# Side-chain replacements in a minibinder against a Streptomyces anti-sigma factor antagonist

The target was an anti-sigma factor antagonist from Streptomyces, or possibly one domain of it. Its binding site spanned several helices and neighbouring loops, where exposed hydrophobic side chains lay among acidic and basic ones.

Target sequence: MSADEFPFWLRTRSVGGTIIIELHGELDMLAHRELGPRVHALIGLAAADVVLDLRAVTFLDAGGIRLLLAVREHVAQRGGVLRLIRGTPRVSHILRIVRLDNSFTVLDTLPRALAEGPAVADDRRTPT

Starting minibinder, 82 residues: MERYSEAFRRRFERYKREYEKDGYEVRAEELDDNPKIKAALHFVKPGEPKGPTVYFIEFDGGEPIVLDSDSDPRIKAAFLRA

The predicted pose of the binder on its target:
Amino acid sequence: MSADEFPFWLRTRSVGGTIIIELHGELDMLAHRELGPRVHALIGLAAADVVLDLRAVTFLDAGGIRLLLAVREHVAQRGGVLRLIRGTPRVSHILRIVRLDNSFTVLDTLPRALAEGPAVADDRRTPT
Amino acid sequence: MERYSEAFRRRFERYKREYEKDGYEVRAEELDDNPKIKAALHFVKPGEPKGPTVYFIEFDGGEPIVLDSDSDPRIKAAFLRA
Repeated sequence: MSADEFPFWLRTRSVGGTIIIELHGELDMLAHRELGPRVHALIGLAAADVVLDLRAVTFLDAGGIRLLLAVREHVAQRGGVLRLIRGTPRVSHILRIVRLDNSFTVLDTLPRALAEGPAVADDRRTPT
Repeated sequence: MERYSEAFRRRFERYKREYEKDGYEVRAEELDDNPKIKAALHFVKPGEPKGPTVYFIEFDGGEPIVLDSDSDPRIKAAFLRA
């Protein structure tokens, strides 16, 4: 019945010149297809700094990795700085297997200065 | 598909549904003789000689992971080796 919602979504907020994007749920090829354009647009609004928060990610595969790499590429194209908040041990393990664990700047926790601020967008959707 | 987990079936049906909305026909292939790749979905759109292919990979005892034909070859190789 309620199984029609996508098992992935994002939530965003801005603190100073930094946009924080919380990724939630199962990051796979459909997540890349559905969230990718929105993350791209959000990064286009950022001044320089983007934080991608992986703490709520419950599944990651090649499609989800493609999303992360697209974010890194776009932030780099804009001359910005991308930081990740470390996800679960499972997510970190996946990144190690594909040899991307050292390809990102990873923080163990969200800095306190960035933890406070109102959400800018909450994007939980149902499939159409 | 009776031998696959409910989570796998849910993901498969979601992919099929969403791609059919975009005009794709979906053809499933079970690869019983492959130790790693358990199933494939072929997405075919009229006017295209080849559509994308999505492979469902048994990985690490958990839910199947998905590789698609557009994934980075190094990433695909890493998952297949794992």

All structures and changes in binding described here were computed from a model, not measured.

In the starting complex, the binder's first helix lay along the target from Glu26 to Glu34. Its fourth strand ran past target Phe59 and Arg66, and its second helix sat against target Ala62, Ile65, Ile94, Ile97 and Val98. Each step tested replacements in the parent sequence, meaning the best design up to that point.

## Step 1: R17T

Arg17, in the binder's first helix, only grazed target Pro127. With threonine in its place, predicted binding was essentially unchanged. Thr17 made no lasting contact, and the brush with the target's tail had probably contributed little. The replacement was not kept.

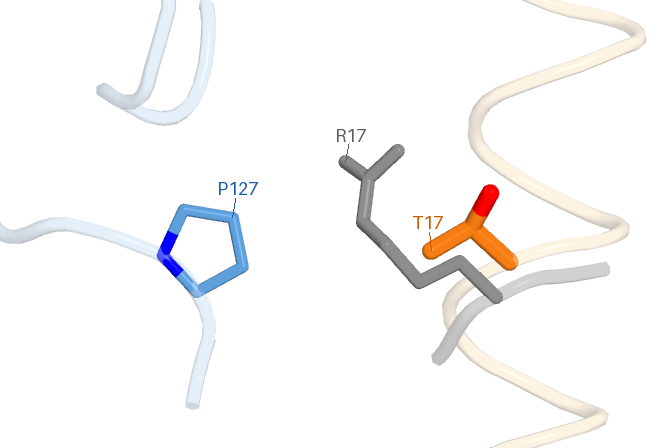
R17T beside target Pro127, with the old side chain in gray, the new one in orange and the target in blue. In every panel, a dashed line is a polar contact in that particular model; the text follows the consensus of the predictions, so the two can differ.

## Step 2: R11E

Binder Arg11, in the same helix, formed salt bridges with target Glu26 and Asp28 and rested against target Phe59. Predicted affinity fell sharply with glutamate, and the binder could no longer be placed reliably on the target. A carboxylate facing this acidic loop would presumably turn attraction into repulsion. The parent sequence kept Arg11.

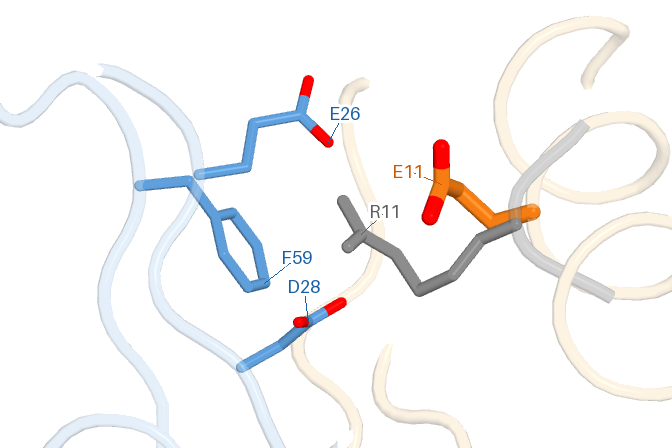
R11E, superimposed on the parent's pose, with target Glu26, Asp28 and Phe59.

## Step 3: F59Q + A82I

The binder's own Phe59, in a loop, lay against target Arg90, Ile94 and Ile97, while its terminal Ala82 touched Ile97. Replacing both left the modelled interaction about as strong as before, and neither change was adopted.

Gln59 hardly reached Arg90, and Ile82 stayed on Ile97. Binder Asp60 lost its salt bridge to Arg90, while binder Val66 came against target Asp61. Either the aromatic ring was dispensable or gains and losses cancelled.

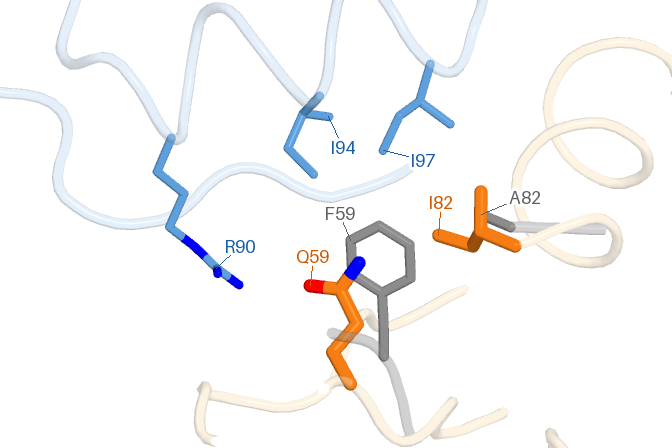
F59Q + A82I with target Arg90, Ile94 and Ile97.

## Step 4: R11V

This replacement put a short, neutral side chain where binder Arg11 had engaged target Glu26, Asp28 and Phe59. The variant was expected to be a much weaker binder and was discarded. It had no dependable bound arrangement. Since valine brings no negative charge, repulsion alone could not explain both results at this position; the likely common cause was losing arginine's reach and positive charge.

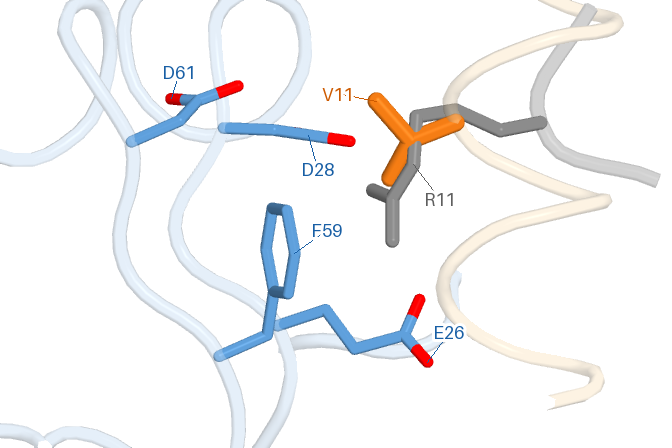
R11V with target Glu26, Asp28, Phe59 and Asp61.

## Step 5: E18K

Glu18, in the binder's first helix, touched target Phe6, Leu30 and Pro127 and sat amid mixed charges, paired with target Arg33 but close to Glu34. Lysine was predicted to impair binding and was not retained.

Lys18 kept only the Phe6 and Leu30 contacts. Binder Lys21 also let go of target Thr128, although binder Arg10 gained a salt bridge to target Glu26. With changes spread along the helix, the contacts did not single out a cause.

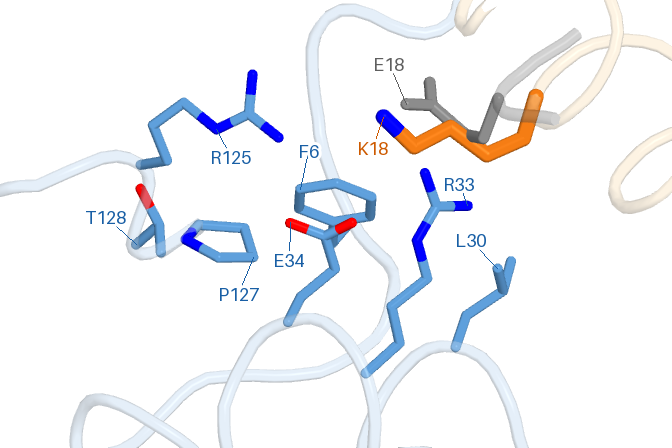
E18K with target residues including Phe6, Leu30, Arg33, Glu34 and Pro127.

## Step 6: Y19Q

Binder Tyr19, next along the helix, lay against target Met29 and Arg33. The modelled interaction got weaker with glutamine, so tyrosine stayed.

Gln19 made only glancing contact with Met29. New polar contacts appeared elsewhere, but binder Tyr15 came away from target Leu30 and binder Glu18 from target Phe6. Methionine packs well against aromatic rings, and a smaller polar side chain probably could not supply that surface.

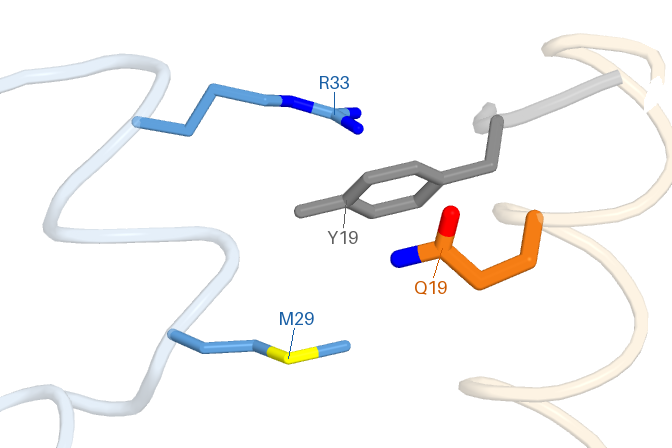
Y19Q with target Met29 and Arg33.

## Step 7: E2S

Glu2, in the binder's N-terminal loop, had no persistent contact with the target. Predicted affinity held steady with serine. Ser2 was equally uninvolved, as one would expect away from the interface, and the parent sequence stood.

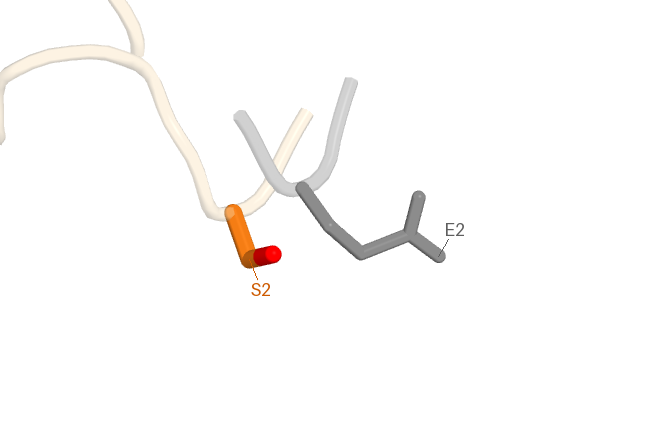
E2S, with no target residue near enough to be shown.

## Step 8: Y15R + F43R

Tyr15, in the binder's first helix, hydrogen-bonded to target Asp28 and lay across Asp28, Met29 and Leu30. Phe43, in its second strand, also touched Met29. With arginine at both positions, predicted binding was far weaker, and the pair was rejected.

No trustworthy model of the complex emerged. Surrounding a hydrophobic methionine with charged groups in place of rings was a plausible cause, but the loss could not be assigned to either replacement alone.

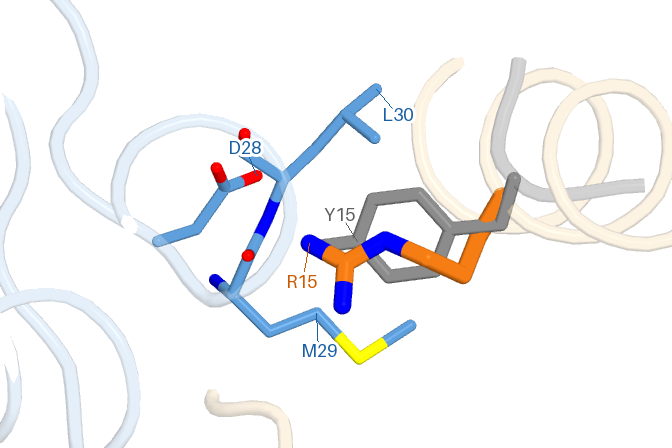
Y15R, superimposed on the parent's pose, with target Asp28, Met29 and Leu30.

## Step 9: D68G

Asp68, in the binder's fourth strand, formed a salt bridge with target Arg66. Removing the side chain made little difference to predicted affinity, and the change was not kept.

Gly68 had no stable partner. Binder Phe59 shifted from target Arg90 to His93, and binder Glu63 gained a backbone hydrogen bond to Arg90. The salt bridge may have been worth little, as is common near solvent, or these adjustments made up for it.

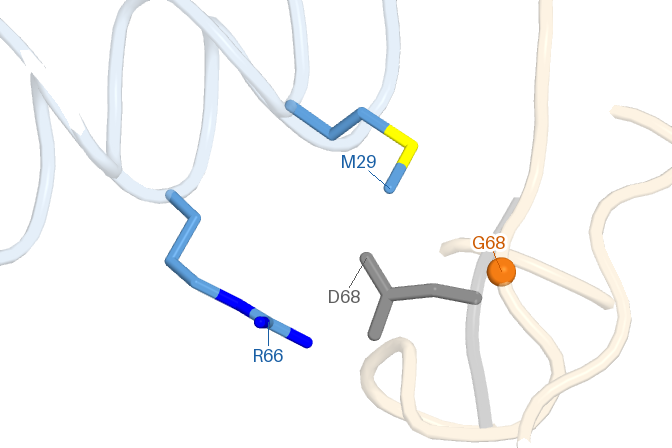
D68G with target Met29 and Arg66.

## Step 10: E63Q + A78G

Binder Glu63, in a loop, touched target Phe59 and sat near the like-charged target Glu26. Ala78, in the binder's second helix, met target Ile97 and Val98. The variant was expected to bind about as well as the parent sequence, which remained in place.

Gln63 just skimmed target Arg90, and Gly78 retained little contact with Ile97 and Val98. Binder Ile75, however, picked up target Ile65 and Leu100. That packing and the relief of repulsion may have balanced the lost surface.

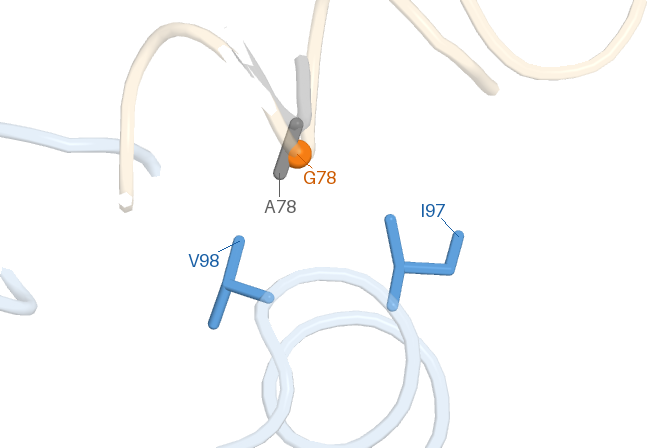
A78G with target Ile97 and Val98.

## Step 11: Y19L

Here an aliphatic side chain replaced binder Tyr19, the ring lying against target Met29 and Arg33. Predicted affinity fell, and leucine was set aside.

Leu19 scarcely reached Met29, and binder Val54 lost its contact with that methionine too. Taken with the glutamine result, this suggested that hydrophobicity alone was insufficient, and that the position depended on tyrosine's length or flat aromatic face.

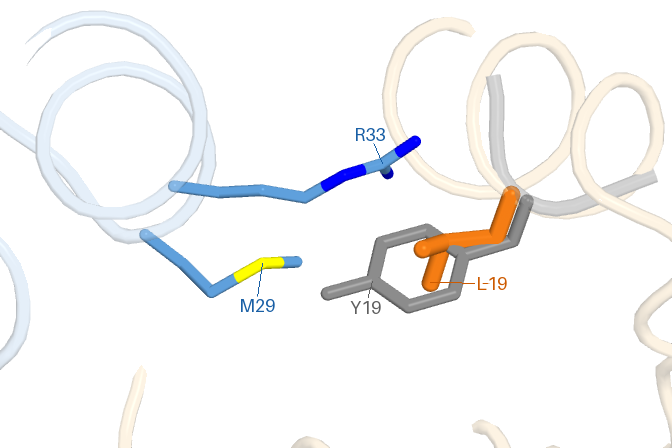
Y19L with target Met29 and Arg33.

## Step 12: E18W + A78M

Binder Glu18 paired with target Arg33 and touched Phe6, Leu30 and Pro127, while binder Ala78 sat against target Ile97 and Val98. Enlarging both was predicted to impair binding, so neither replacement went forward.

Trp18 contacted target Phe6, Leu30 and Glu34, and Met78 lay on target Val98 and Arg99. Binder Lys21, Phe59 and Ala82 lost their respective contacts with target Thr128, Arg90 and Ile97. The added bulk may have disturbed the overall fit, though which position was responsible remained open.

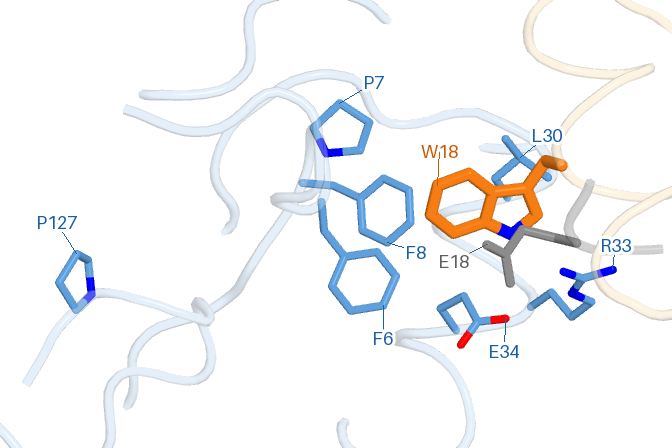
E18W with target residues including Phe6, Leu30, Arg33 and Glu34.

## Step 13: S71T

Ser71, in the loop before the binder's second helix, hydrogen-bonded to target Arg66. Predicted affinity rose with threonine, and S71T entered the parent sequence.

Thr71 packed against target Ala62 in this model. Binder Phe59 gained target His93, binder Glu18 moved away from target Glu34 and Pro127, and binder Lys21 lost its hydrogen bond to target Thr128. Threonine adds a methyl group while keeping the hydroxyl, so it probably filled a little space beside the alanine, although the distant shifts could also have contributed.

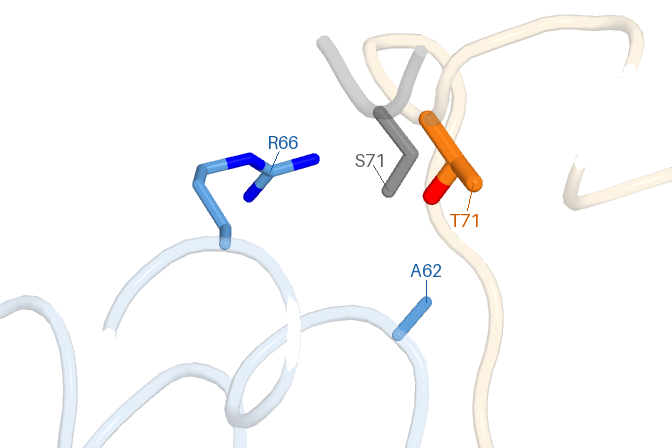
S71T with target Ala62 and Arg66.

## Step 14: V66L

In the new parent sequence, Val66 of the binder's fourth strand made a backbone hydrogen bond to target Asp61. Leucine gave a weaker modelled interaction and was dropped.

The hydrogen bond survived, so the local contacts did not explain the result. Among more distant changes, binder Glu18 lost target Arg33 and binder Phe59 lost target His93. Beta-branched valine suits a strand better than leucine does, and it may have seated the binder more favourably.

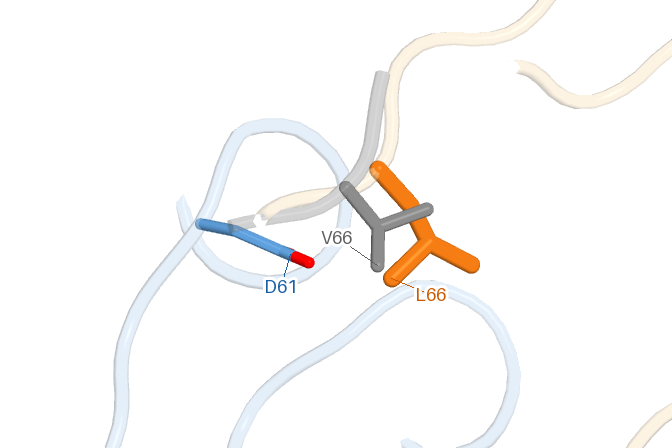
V66L with target Asp61.

## Step 15: E18R + P52L

Binder Glu18 now touched target Phe6 and Leu30 and paired with Arg33, whereas Pro52, in the binder's third strand, had no regular target contact. Together the replacements were predicted to improve binding, and both were carried forward alongside S71T.

Arg18 kept the Phe6 and Leu30 contacts but put a positive charge near Arg33. Leu52 only brushed target Met29, and binder Phe59 lost target His93. These contacts did not account for the gain, and neither replacement was tested alone. The salt bridge at position 18 was apparently not essential, even though lysine there had lowered predicted affinity.

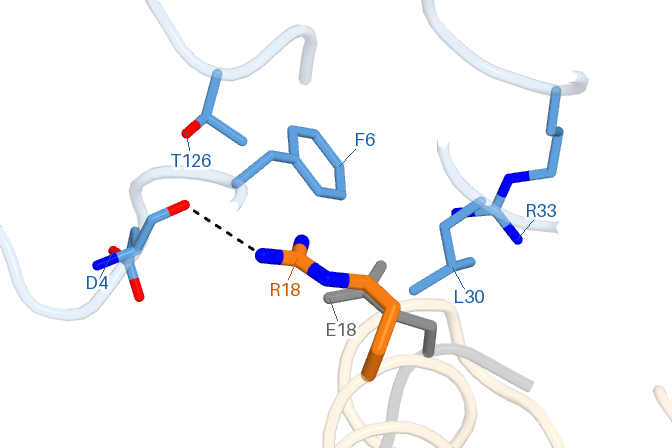
E18R with target Asp4, Phe6, Leu30, Arg33 and Thr126.

## Step 16: D60E

By this stage Asp60, in a binder loop, was only marginally in touch with target Arg90. The glutamate variant was expected to be a stronger binder and became the parent sequence.

Glu60 formed a salt bridge with Arg90, and it both hydrogen-bonded to and packed against target His93. Since the charge was the same, the extra methylene probably supplied the reach needed to engage these residues together.

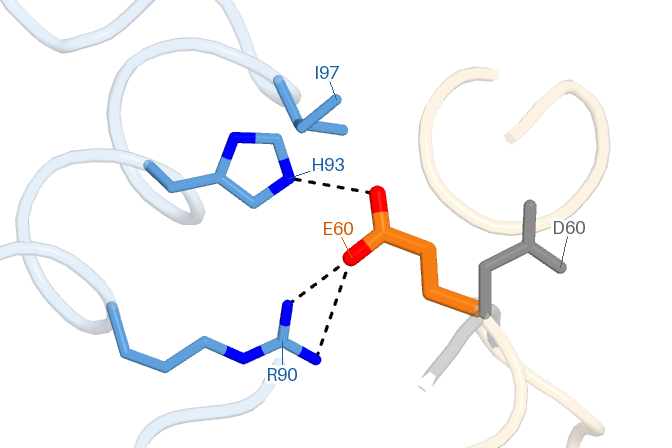
D60E with target Arg90, His93 and Ile97.

## Step 17: I75W

Ile75, in the binder's second helix, rested on target Val98. Tryptophan left predicted binding much as it was and was not adopted.

Trp75 spread over target Ala62, Ile65, Leu69, Val98 and Leu100. Meanwhile binder Ala78 lost Val98, and binder Phe79 gave up target Asp61 and Ile65 while gaining Ile97. The indole seemed to win its surface at its neighbours' expense.

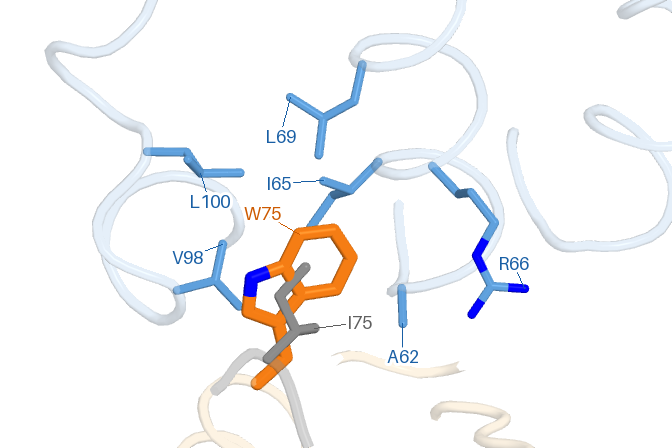
I75W with target Ala62, Ile65, Arg66, Leu69, Val98 and Leu100.

## Step 18: V66R

Binder Val66, with its backbone hydrogen bond to target Asp61, was replaced by arginine. Predicted binding was weaker, so valine remained.

The new arginine preserved that bond, touched target Phe59 and formed salt bridges with target Asp28 and Asp61. However, binder Arg11 lost its hold on target Asp28 and Phe59, and binder Arg14 lost target Glu26. Competition with Arg11 probably outweighed the gains. Like leucine, arginine also lacks valine's beta branch, which may have been a shared cost.

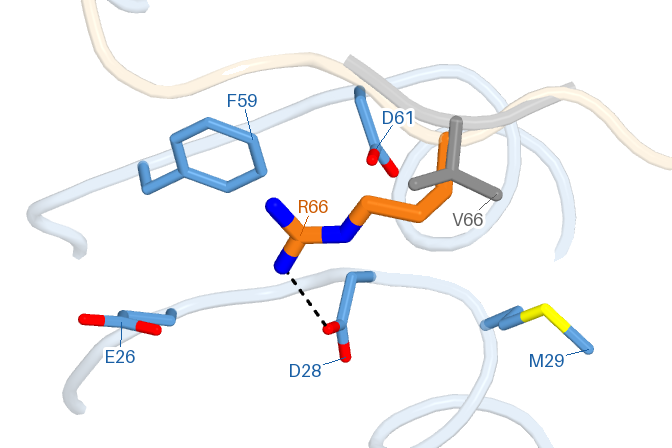
V66R with target Glu26, Asp28, Met29, Phe59 and Asp61.

## Step 19: G51P + R81N

Binder Gly51 lay in a loop with no sustained target contact, and Arg81, in the binder's second helix, sat near the like-charged target Arg99. Predicted affinity stayed level, and the pair was not kept. Neither Pro51 nor Asn81 engaged the target, and the result suggested that the neighbouring positive charges had cost little.

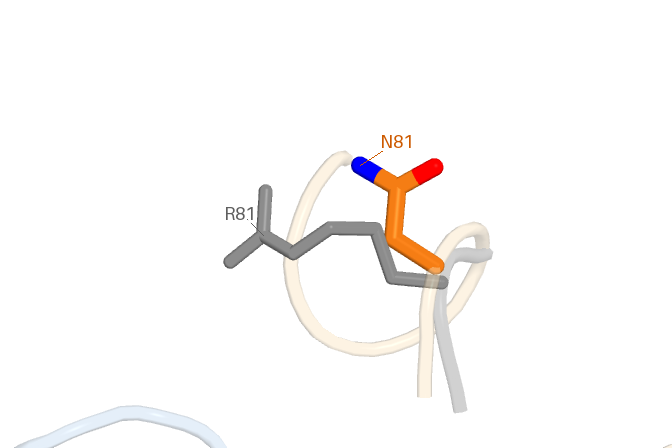
R81N, with no target residue near enough to be shown.

## The final design: E18R + P52L + D60E + S71T

The best design was the one reached in step 16. Its predicted binding was far stronger than that of the starting minibinder, and its interface was modelled with confidence.

Final sequence: MERYSEAFRRRFERYKRRYEKDGYEVRAEELDDNPKIKAALHFVKPGEPKGLTVYFIEFEGGEPIVLDSDTDPRIKAAFLRA

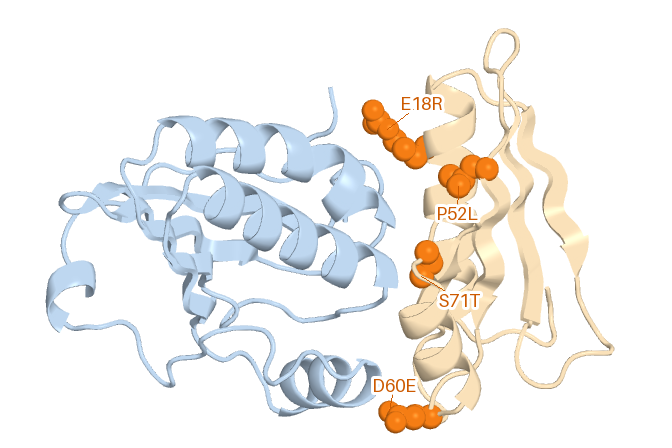
The whole final complex, with the target in pale blue, the binder in pale orange and the side chains that differ from the start as orange spheres.

## What this target wants from a binder

The predictions favoured a first helix matched to the target's acidic loop and the adjoining Met29. Binder position 11 called for arginine, pairing with target Glu26 and Asp28 while lying on target Phe59. Around Met29, aromatic side chains were preferred: tyrosine at binder position 19, and Tyr15 and Phe43, which were tested only together. Valine suited strand position 66, where a backbone hydrogen bond reached target Asp61.

The gains traceable to single replacements each added just one carbon: threonine at binder position 71, and glutamate at 60, reaching target Arg90 and His93. Thr71 packed on target Ala62 when introduced but hydrogen-bonded to target Arg66 in the final model, so both its methyl and its hydroxyl may be useful. Binder Arg18 and Leu52 were favoured as a pair, for unclear reasons. Binder Phe79 covered the hydrophobic patch around target Ile65, Ile94 and Val98, but was never varied.

The predictions argued against removing the charge at position 11, trading the rings around target Met29 for smaller or charged side chains, and lengthening position 66. Added contacts at positions 66 and 75 brought no predicted benefit when they displaced those of other binder residues.